Editing an antibody Fv against a RimM N-terminal domain-containing protein

The target, a RimM N-terminal domain-containing protein from the FCB group, or possibly one domain of it: MNKVVVRTLKGETIKGYTGDFSRSKPSFLLSSDDGSVRINQIIRLKDLKAVFFVKAFDGNFLYKKKLYFDEDSSYGKRVVVKFKDGEEFIGRVETMHSDSEYSGFFIFPLDTDSNTIRAFILNGSIESIRLYK

The starting Fv: VH: DVQLQESGPSLVKPSQTLSLTCSVTGDSVSKGKWSWIRKFPGNRLEYMGYVGYDGSTFYNPSLKSRISITRDTSKNQYYLDLNSVTTEDTATYYCANDKLEYWGQGTLVTVSA VL: DIVLTQSPATLSVTPGNSVSLSCRASQSVELSVHWYQQKSHESPRLLIKYEFILMSGIPSRFRGRGRGTRFRLSINSVETEDFGMYFCQQTQDEPWTFGGGTKLEIK

Predicted complex (target, then binder):
Amino acid sequence: MNKVVVRTLKGETIKGYTGDFSRSKPSFLLSSDDGSVRINQIIRLKDLKAVFFVKAFDGNFLYKKKLYFDEDSSYGKRVVVKFKDGEEFIGRVETMHSDSEYSGFFIFPLDTDSNTIRAFILNGSIESIRLYK
Amino acid sequence: DVQLQESGPSLVKPSQTLSLTCSVTGDSVSKGKWSWIRKFPGNRLEYMGYVGYDGSTFYNPSLKSRISITRDTSKNQYYLDLNSVTTEDTATYYCANDKLEYWGQGTLVTVSA
Amino acid sequence: DIVLTQSPATLSVTPGNSVSLSCRASQSVELSVHWYQQKSHESPRLLIKYEFILMSGIPSRFRGRGRGTRFRLSINSVETEDFGMYFCQQTQDEPWTFGGGTKLEIK
Repeated sequence: MNKVVVRTLKGETIKGYTGDFSRSKPSFLLSSDDGSVRINQIIRLKDLKAVFFVKAFDGNFLYKKKLYFDEDSSYGKRVVVKFKDGEEFIGRVETMHSDSEYSGFFIFPLDTDSNTIRAFILNGSIESIRLYK
Repeated sequence: DVQLQESGPSLVKPSQTLSLTCSVTGDSVSKGKWSWIRKFPGNRLEYMGYVGYDGSTFYNPSLKSRISITRDTSKNQYYLDLNSVTTEDTATYYCANDKLEYWGQGTLVTVSA
Repeated sequence: DIVLTQSPATLSVTPGNSVSLSCRASQSVELSVHWYQQKSHESPRLLIKYEFILMSGIPSRFRGRGRGTRFRLSINSVETEDFGMYFCQQTQDEPWTFGGGTKLEIK
């Protein structure tokens, strides 16, 4: 089961666990617990900004994001994704796997100390993309 | 979902103003950027310009003195005005949304005496 | 203005074979290259944006690659529905410009 933070296009944040996320399926099951009742819900990819696969739900509030990284990788593209809401994500996109059937792609943060392990970004949430450097 | 449709005359005389309307459904012209593109005989595409959500505009410098792109948010429409046309302005005109993801069907405008 | 040069102008292919279409920019456009298909009597259809992002509903046999000034659109195992015109577009610098197109036609 993966810890995920789901961000919707409407600006909602939903935290929970999933074991069935797939870029080839239109939806996945999110399981969360509010302390008294386990809540299961079906999350549709088309409604999302991104799905963040995280180390911890609350993250490190005091963490300062790294903005500069050594350039050295023969794999993928190092990019800055600017979301329509103004947020930016700096990561690596693998070029051999551009096969999303639901208009999205995986990105891996360049900051290995980030709380985010990887993110699935929905194309509809993107304002622009540029090369990192 | 989002649909765009061009309307206006199919024939315009030289020196007149070409005026087209784009009607938008499924999205609001008060958000994003709204574009005009034209395709000349021979398959050459030219990006003409846009009107933005804040009323700001961008015009292709090749057309800057002749082009105006405006919008009416109450009708959810935006417009192309191209002044002083010549036969070289004969083209198929398309309206399109912010990211050119949704296009109208296009309208052929012939400029002929 | 940034000039986009597409080659070849015409590409004849037998269905089932794979092709690669070229788009070269006169200066760097980073990843701001987008690919469109236009069939006879239709409006342009966005296939790929930002060089690698496949649009919803576009078959996975379409793939973009490149960066900077050299870009390619690959179509694996061409199908009869793929014949038509293909255009690249850059949005790095205004005015946004299109390439001259490549016609993909049956052998």

The site is formed largely by target strand residues, including K77, V93, F105 and the run from S128 to L131, with helical N123 and loop residue S103 alongside. The starting Fv meets it through VL, mainly CDR-L1 and CDR-L2. Binder residues are marked VH or VL, and numbering runs sequentially along each chain.

All structures and outcomes here are computed predictions, and none comes from an experiment. Each trial edits the incumbent, the best design so far, and is judged against it.

Trial 1. What happens with VL L31->W, in CDR-L1, where the leucine rests against target K77 and L131?

Result: Predicted binding is reduced, and the starting design stays. The variant cannot be placed reliably on the target, so its contacts are unknown; the indole may simply be too bulky.

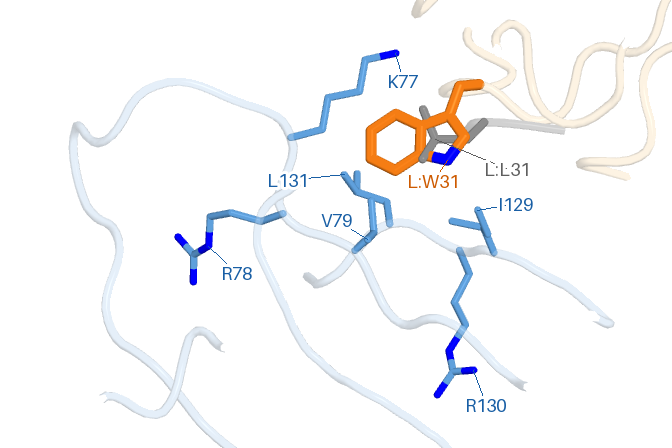
VL L31->W near target K77, I129 and L131, with the old side chain gray, the new one orange and target residues blue. The close-ups each come from a single predicted structure, whose polar contacts are dashed; a bond that most other predictions lack is treated as absent in the text.

Trial 2. VH K99, in CDR-H3, only grazes target E127. What does VH K99->R do?

Result: The edit is predicted to stabilize the complex and enters the incumbent. The arginine forms a salt bridge with target E127, and VL K49 gains a hydrogen bond to the backbone of target I126. The charge is the same, so the longer reach and broader hydrogen bonding of arginine probably account for the gain.

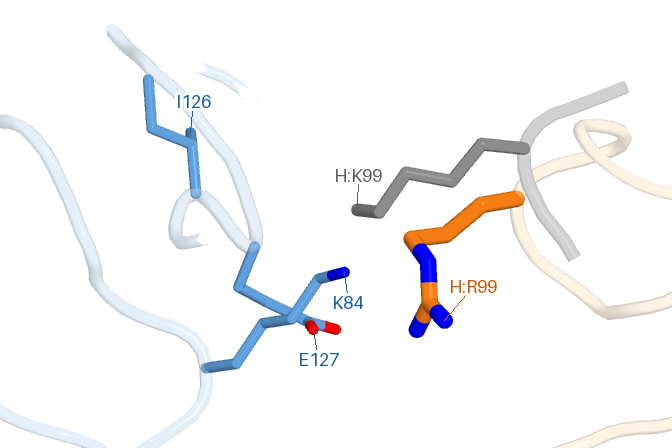
VH K99->R with target K84, I126 and E127.

Trial 3. VL F52, in CDR-L2, lies against target V93, T95, F105 and I129. How does VL F52->M fare?

Result: Predicted binding is essentially unchanged, and the phenylalanine stays. Methionine keeps target V93 and I129 but loses T95 and F105. Its flexible nonpolar chain may fit this largely hydrophobic patch well enough to compensate.

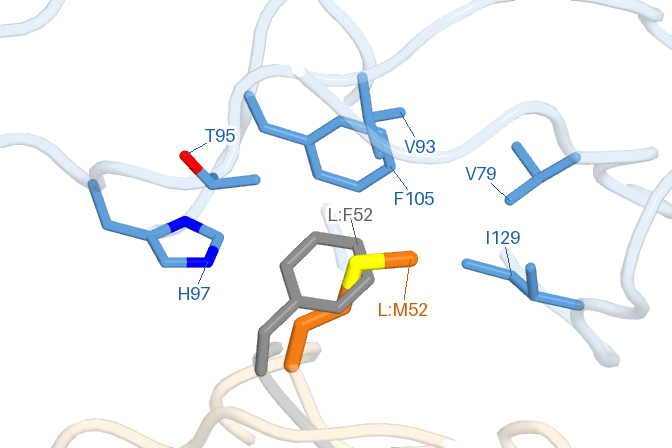
VL F52->M with target V93, T95, F105 and I129.

Trial 4. What about VL F52->W, replacing the same phenylalanine on target V93, T95, F105 and I129?

Result: This variant is far superior by the score and becomes the incumbent. Tryptophan holds target V93, F105 and I129 and trades T95 for S98, while VL L31 now reaches target I129 and R130. The broader ring likely covers the patch more fully than phenylalanine or methionine can.

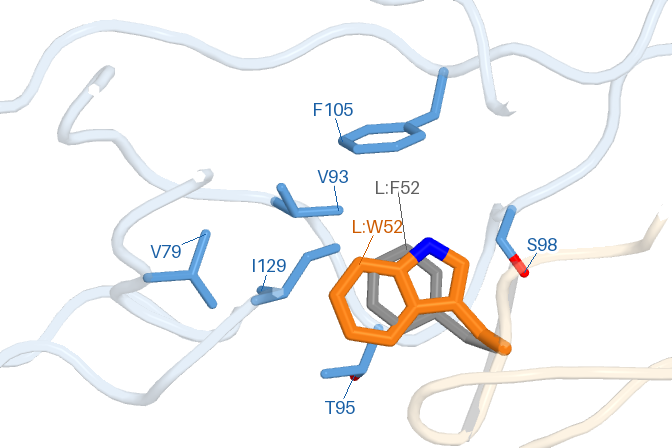
VL F52->W with target V93, S98, F105 and I129.

Trial 5. VL L31 sits against target I129, R130 and L131, and the backbone of VL L54, in CDR-L2, hydrogen bonds to target N123. What follows from VL L31->F together with VL L54->I?

Result: The pair is predicted to destabilize the complex greatly and is dropped. Phenylalanine adds target K77 and V79 to the leucine's contacts, and isoleucine keeps the backbone bond. Other contacts appear too, but VL K49 loses its bond to target I126 and VL I53 leaves target I129. The ring may wedge its neighbours out of place, though this trial alone cannot separate the edits.

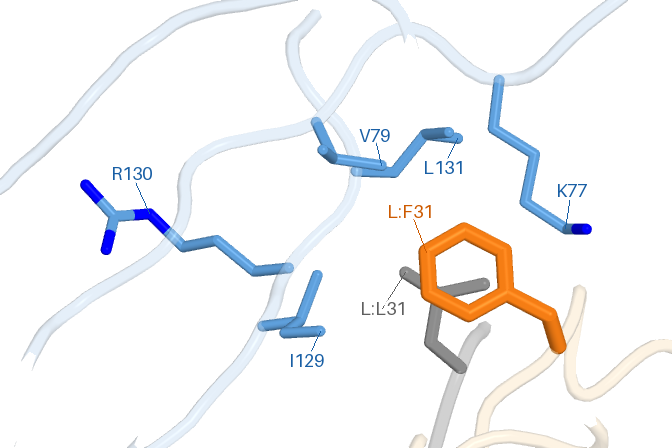
VL L31->F with target K77, V79, I129, R130 and L131.

Trial 6. In CDR-L2, VL Y50 leans on target S128, while VL S56 has no lasting contact. How do VL Y50->F and VL S56->F do together?

Result: The variant is inferior by the score, and neither edit is kept. VL F50 touches target S128 and I129, VL F56 merely brushes target K46 and S103, and new hydrogen bonds form nearby. These contacts do not explain the decline; the lost hydroxyl or a poorly buried ring could be responsible.

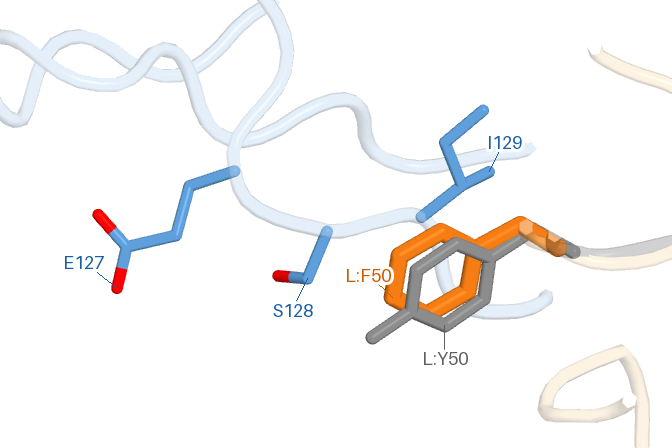
VL Y50->F with target E127, S128 and I129.

Trial 7. What comes of VL L31->I, which swaps the leucine on target I129, R130 and L131 for its isomer?

Result: Predicted binding is sharply reduced, so leucine remains. Isoleucine gains target K77 but loses R130, and the Fv shifts on the target. Despite some new contacts, the hydrogen bonds from VL K49 to target I126 and from VL L54 to target N123 disappear. Since size is unchanged, branching next to the backbone is the likely problem.

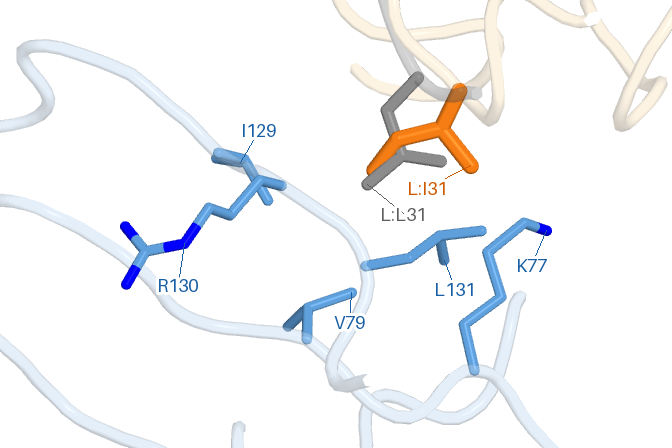
VL L31->I with target K77, I129, R130 and L131.

Trial 8. How does VL L31->F behave alone, again replacing the leucine on target I129, R130 and L131?

Result: It is far inferior by the score and is discarded. No dependable arrangement of the complex emerges. This edit is thus enough to cause a large loss without the second edit of trial 5, perhaps because a rigid ring fits the space poorly.

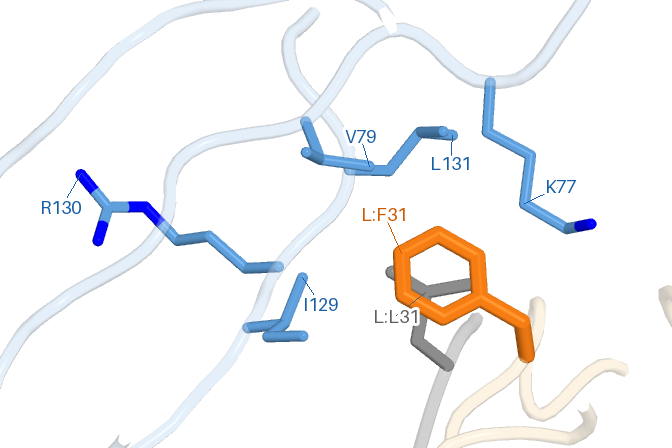
VL L31->F with target K77, V79, I129, R130 and L131.

Trial 9. VL L54 bonds to target N123 through its backbone, and VL S56 has no regular partner. What is the effect of VL L54->N with VL S56->K?

Result: The variant is level by the score, and the incumbent stands. Asparagine keeps the backbone bond, lysine finds no stable partner, and framework residue VL R63 gains a salt bridge with target D99. A bond made by the main chain plausibly tolerates this change of side chain.

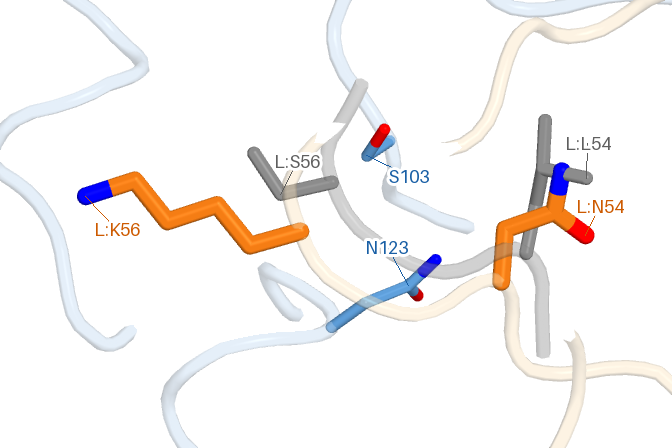
VL L54->N and VL S56->K with target S103 and N123.

Trial 10. VH D98, in CDR-H3, makes no consistent contact with the target. What happens when VH D98->N removes its charge?

Result: Predicted binding is about the same, and the edit is left behind. Asparagine does not engage the target either, which suggests that this charge matters little to the interface.

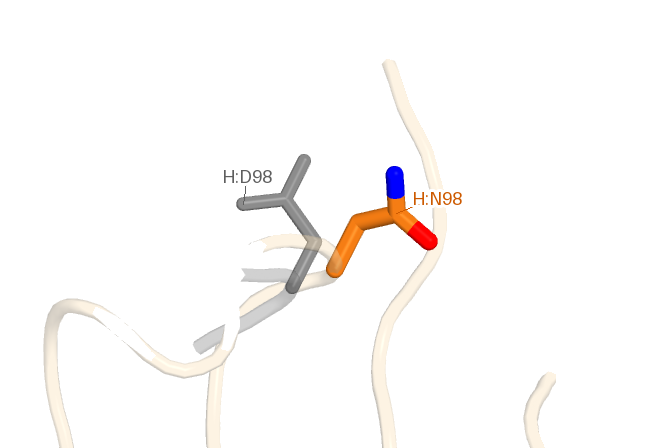
VH D98->N, with no target residue near enough to draw.

Trial 11. VH R99 forms a salt bridge with target E127, and the VL L54 backbone bonds to target N123. What do VH R99->V and VL L54->I bring?

Result: Together they are predicted to destabilize the complex, and both are set aside. Valine only skims target K84 and I126, while isoleucine lies against target Y102 without the bond to N123. VL K49 loses its bond to target I126, VL L31 loses target I129 and R130, and VL R67 nears the like charge of target K77. Losing the salt bridge is a plausible cause, in line with trial 2, but neither edit is tested alone.

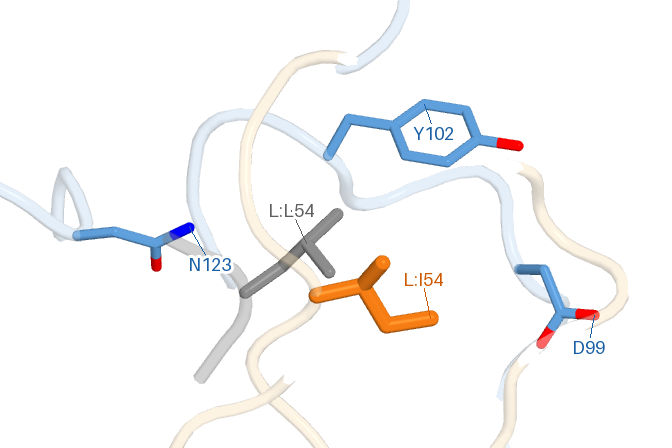
VL L54->I with target D99, Y102 and N123.

Trial 12. VL E30, in CDR-L1, touches target L131 and forms a salt bridge with target K133, while VL L54 has its backbone bond to target N123. How do VL E30->D and VL L54->R fare?

Result: Predicted binding is improved, and both edits join the incumbent. The shorter aspartate gives up the salt bridge, but contacts target R130 and L131 and hydrogen bonds to the latter's backbone. Arginine keeps the bond to target N123 and adds one to the backbone of target S100. VL R63 also pairs with target D99, as it does without net benefit in trial 9. The new bonds to the target backbone therefore seem the likelier reason, although the credit cannot be divided between the edits.

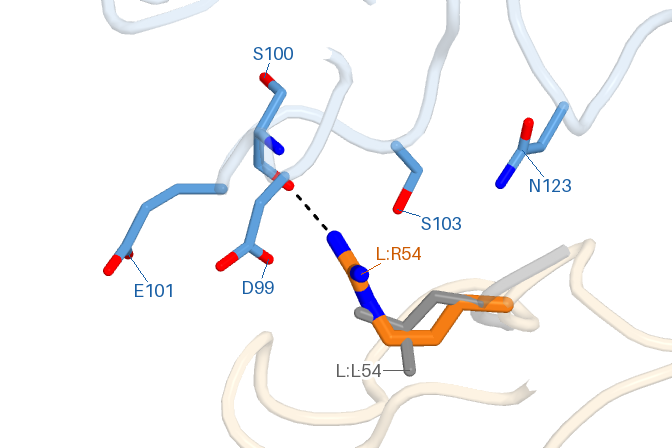
VL L54->R with target D99, S100 and N123.

Trial 13. What does VH V29->I do in CDR-H1, where the valine has no persistent target contact?

Result: The edit is predicted to leave the complex about as stable as before, and valine stays. Isoleucine is also off the interface, so its extra carbon probably has no target surface to cover.

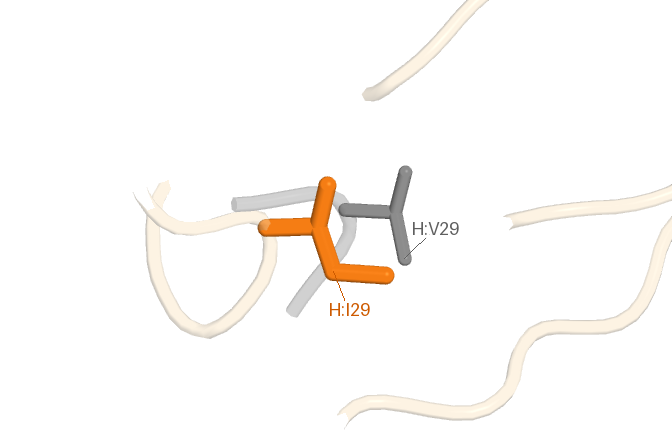
VH V29->I, with no target residue close enough to show.

Trial 14. Neither VH G52 in CDR-H2 nor VL D93 in CDR-L3 holds a contact with the target. What follows from VH G52->S with VL D93->S?

Result: Predicted binding is practically unchanged, and neither edit is adopted. Neither serine finds a target partner, presumably because both lie outside the contact surface.

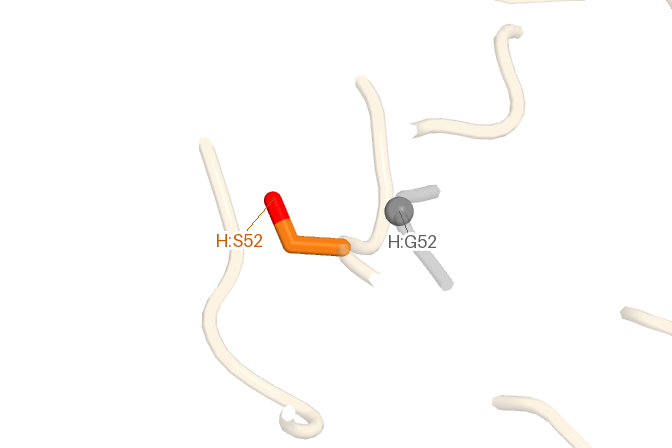
VH G52->S, with no target residue within drawing range.

Trial 15. VL Q92, in CDR-L3, has no settled contact with the target. What happens when VL Q92->E adds a negative charge?

Result: The two designs are comparable by the score, so the incumbent remains. Glutamate makes no lasting contact and is probably too far from the target's charges to matter.

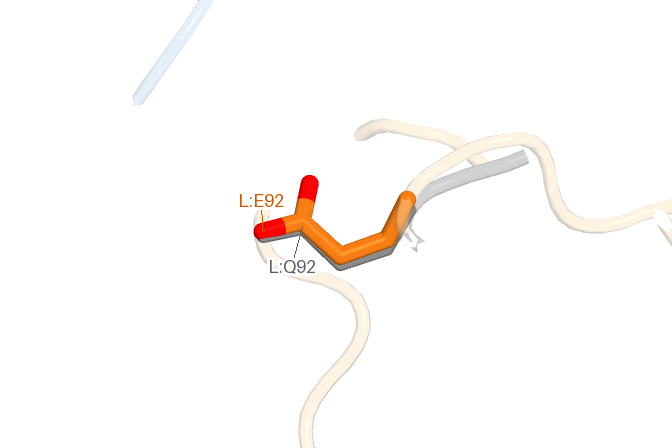
VL Q92->E, with no target residue near enough to appear.

Trial 16. What is the effect of VL L31->R, replacing the leucine that lies along target I129, R130 and L131?

Result: The edit is predicted to destabilize the complex severely and is rejected. The modelled placement is too uncertain to give contacts. A long cation may be ill suited to a nonpolar spot flanked by target K77 and R130.

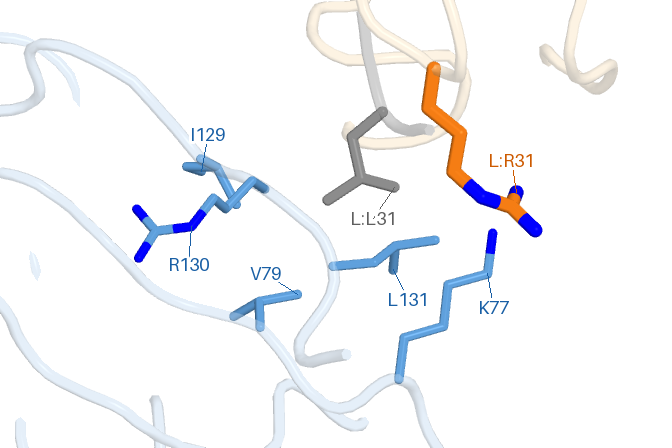
VL L31->R with target K77, I129, R130 and L131.

The best design overall is the incumbent from trial 12: VH: DVQLQESGPSLVKPSQTLSLTCSVTGDSVSKGKWSWIRKFPGNRLEYMGYVGYDGSTFYNPSLKSRISITRDTSKNQYYLDLNSVTTEDTATYYCANDRLEYWGQGTLVTVSA VL: DIVLTQSPATLSVTPGNSVSLSCRASQSVDLSVHWYQQKSHESPRLLIKYEWIRMSGIPSRFRGRGRGTRFRLSINSVETEDFGMYFCQQTQDEPWTFGGGTKLEIK

It carries VH K99->R, VL E30->D, VL F52->W and VL L54->R. It is far superior to the start by the score, and its interface is predicted with moderate confidence.

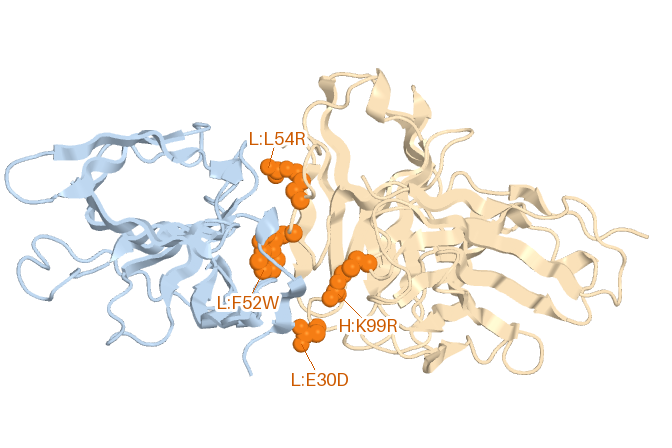
The whole final complex, with the target pale blue, the binder pale orange and the side chains that differ from the start as orange spheres.

What does this target want from a binder? The predictions favor a hydrophobic centre supplied by VL. A broad aromatic, tryptophan at VL 52, covers target V93, F105 and I129, with VL I53 and VL Y50 beside it. Leucine is preferred at VL 31, against target I129, R130 and L131, where aromatic, beta-branched and positively charged replacements all reduce predicted binding.

Around that centre, the predictions favor polar side chains of suitable reach: arginine at VH 99 for target E127 and, as a pair, aspartate at VL 30 and arginine at VL 54 for the target backbone at L131 and S100. VL E51 and VL R63 form modelled salt bridges with target K77 and D99, and VL K49 bonds to the backbone of target I126, though no trial edits them. Besides replacing VL L31, the changes to avoid are phenylalanines at VL 50 and 56 together, and valine at VH 99 with isoleucine at VL 54. The edits made only at positions off the interface bring no predicted gain.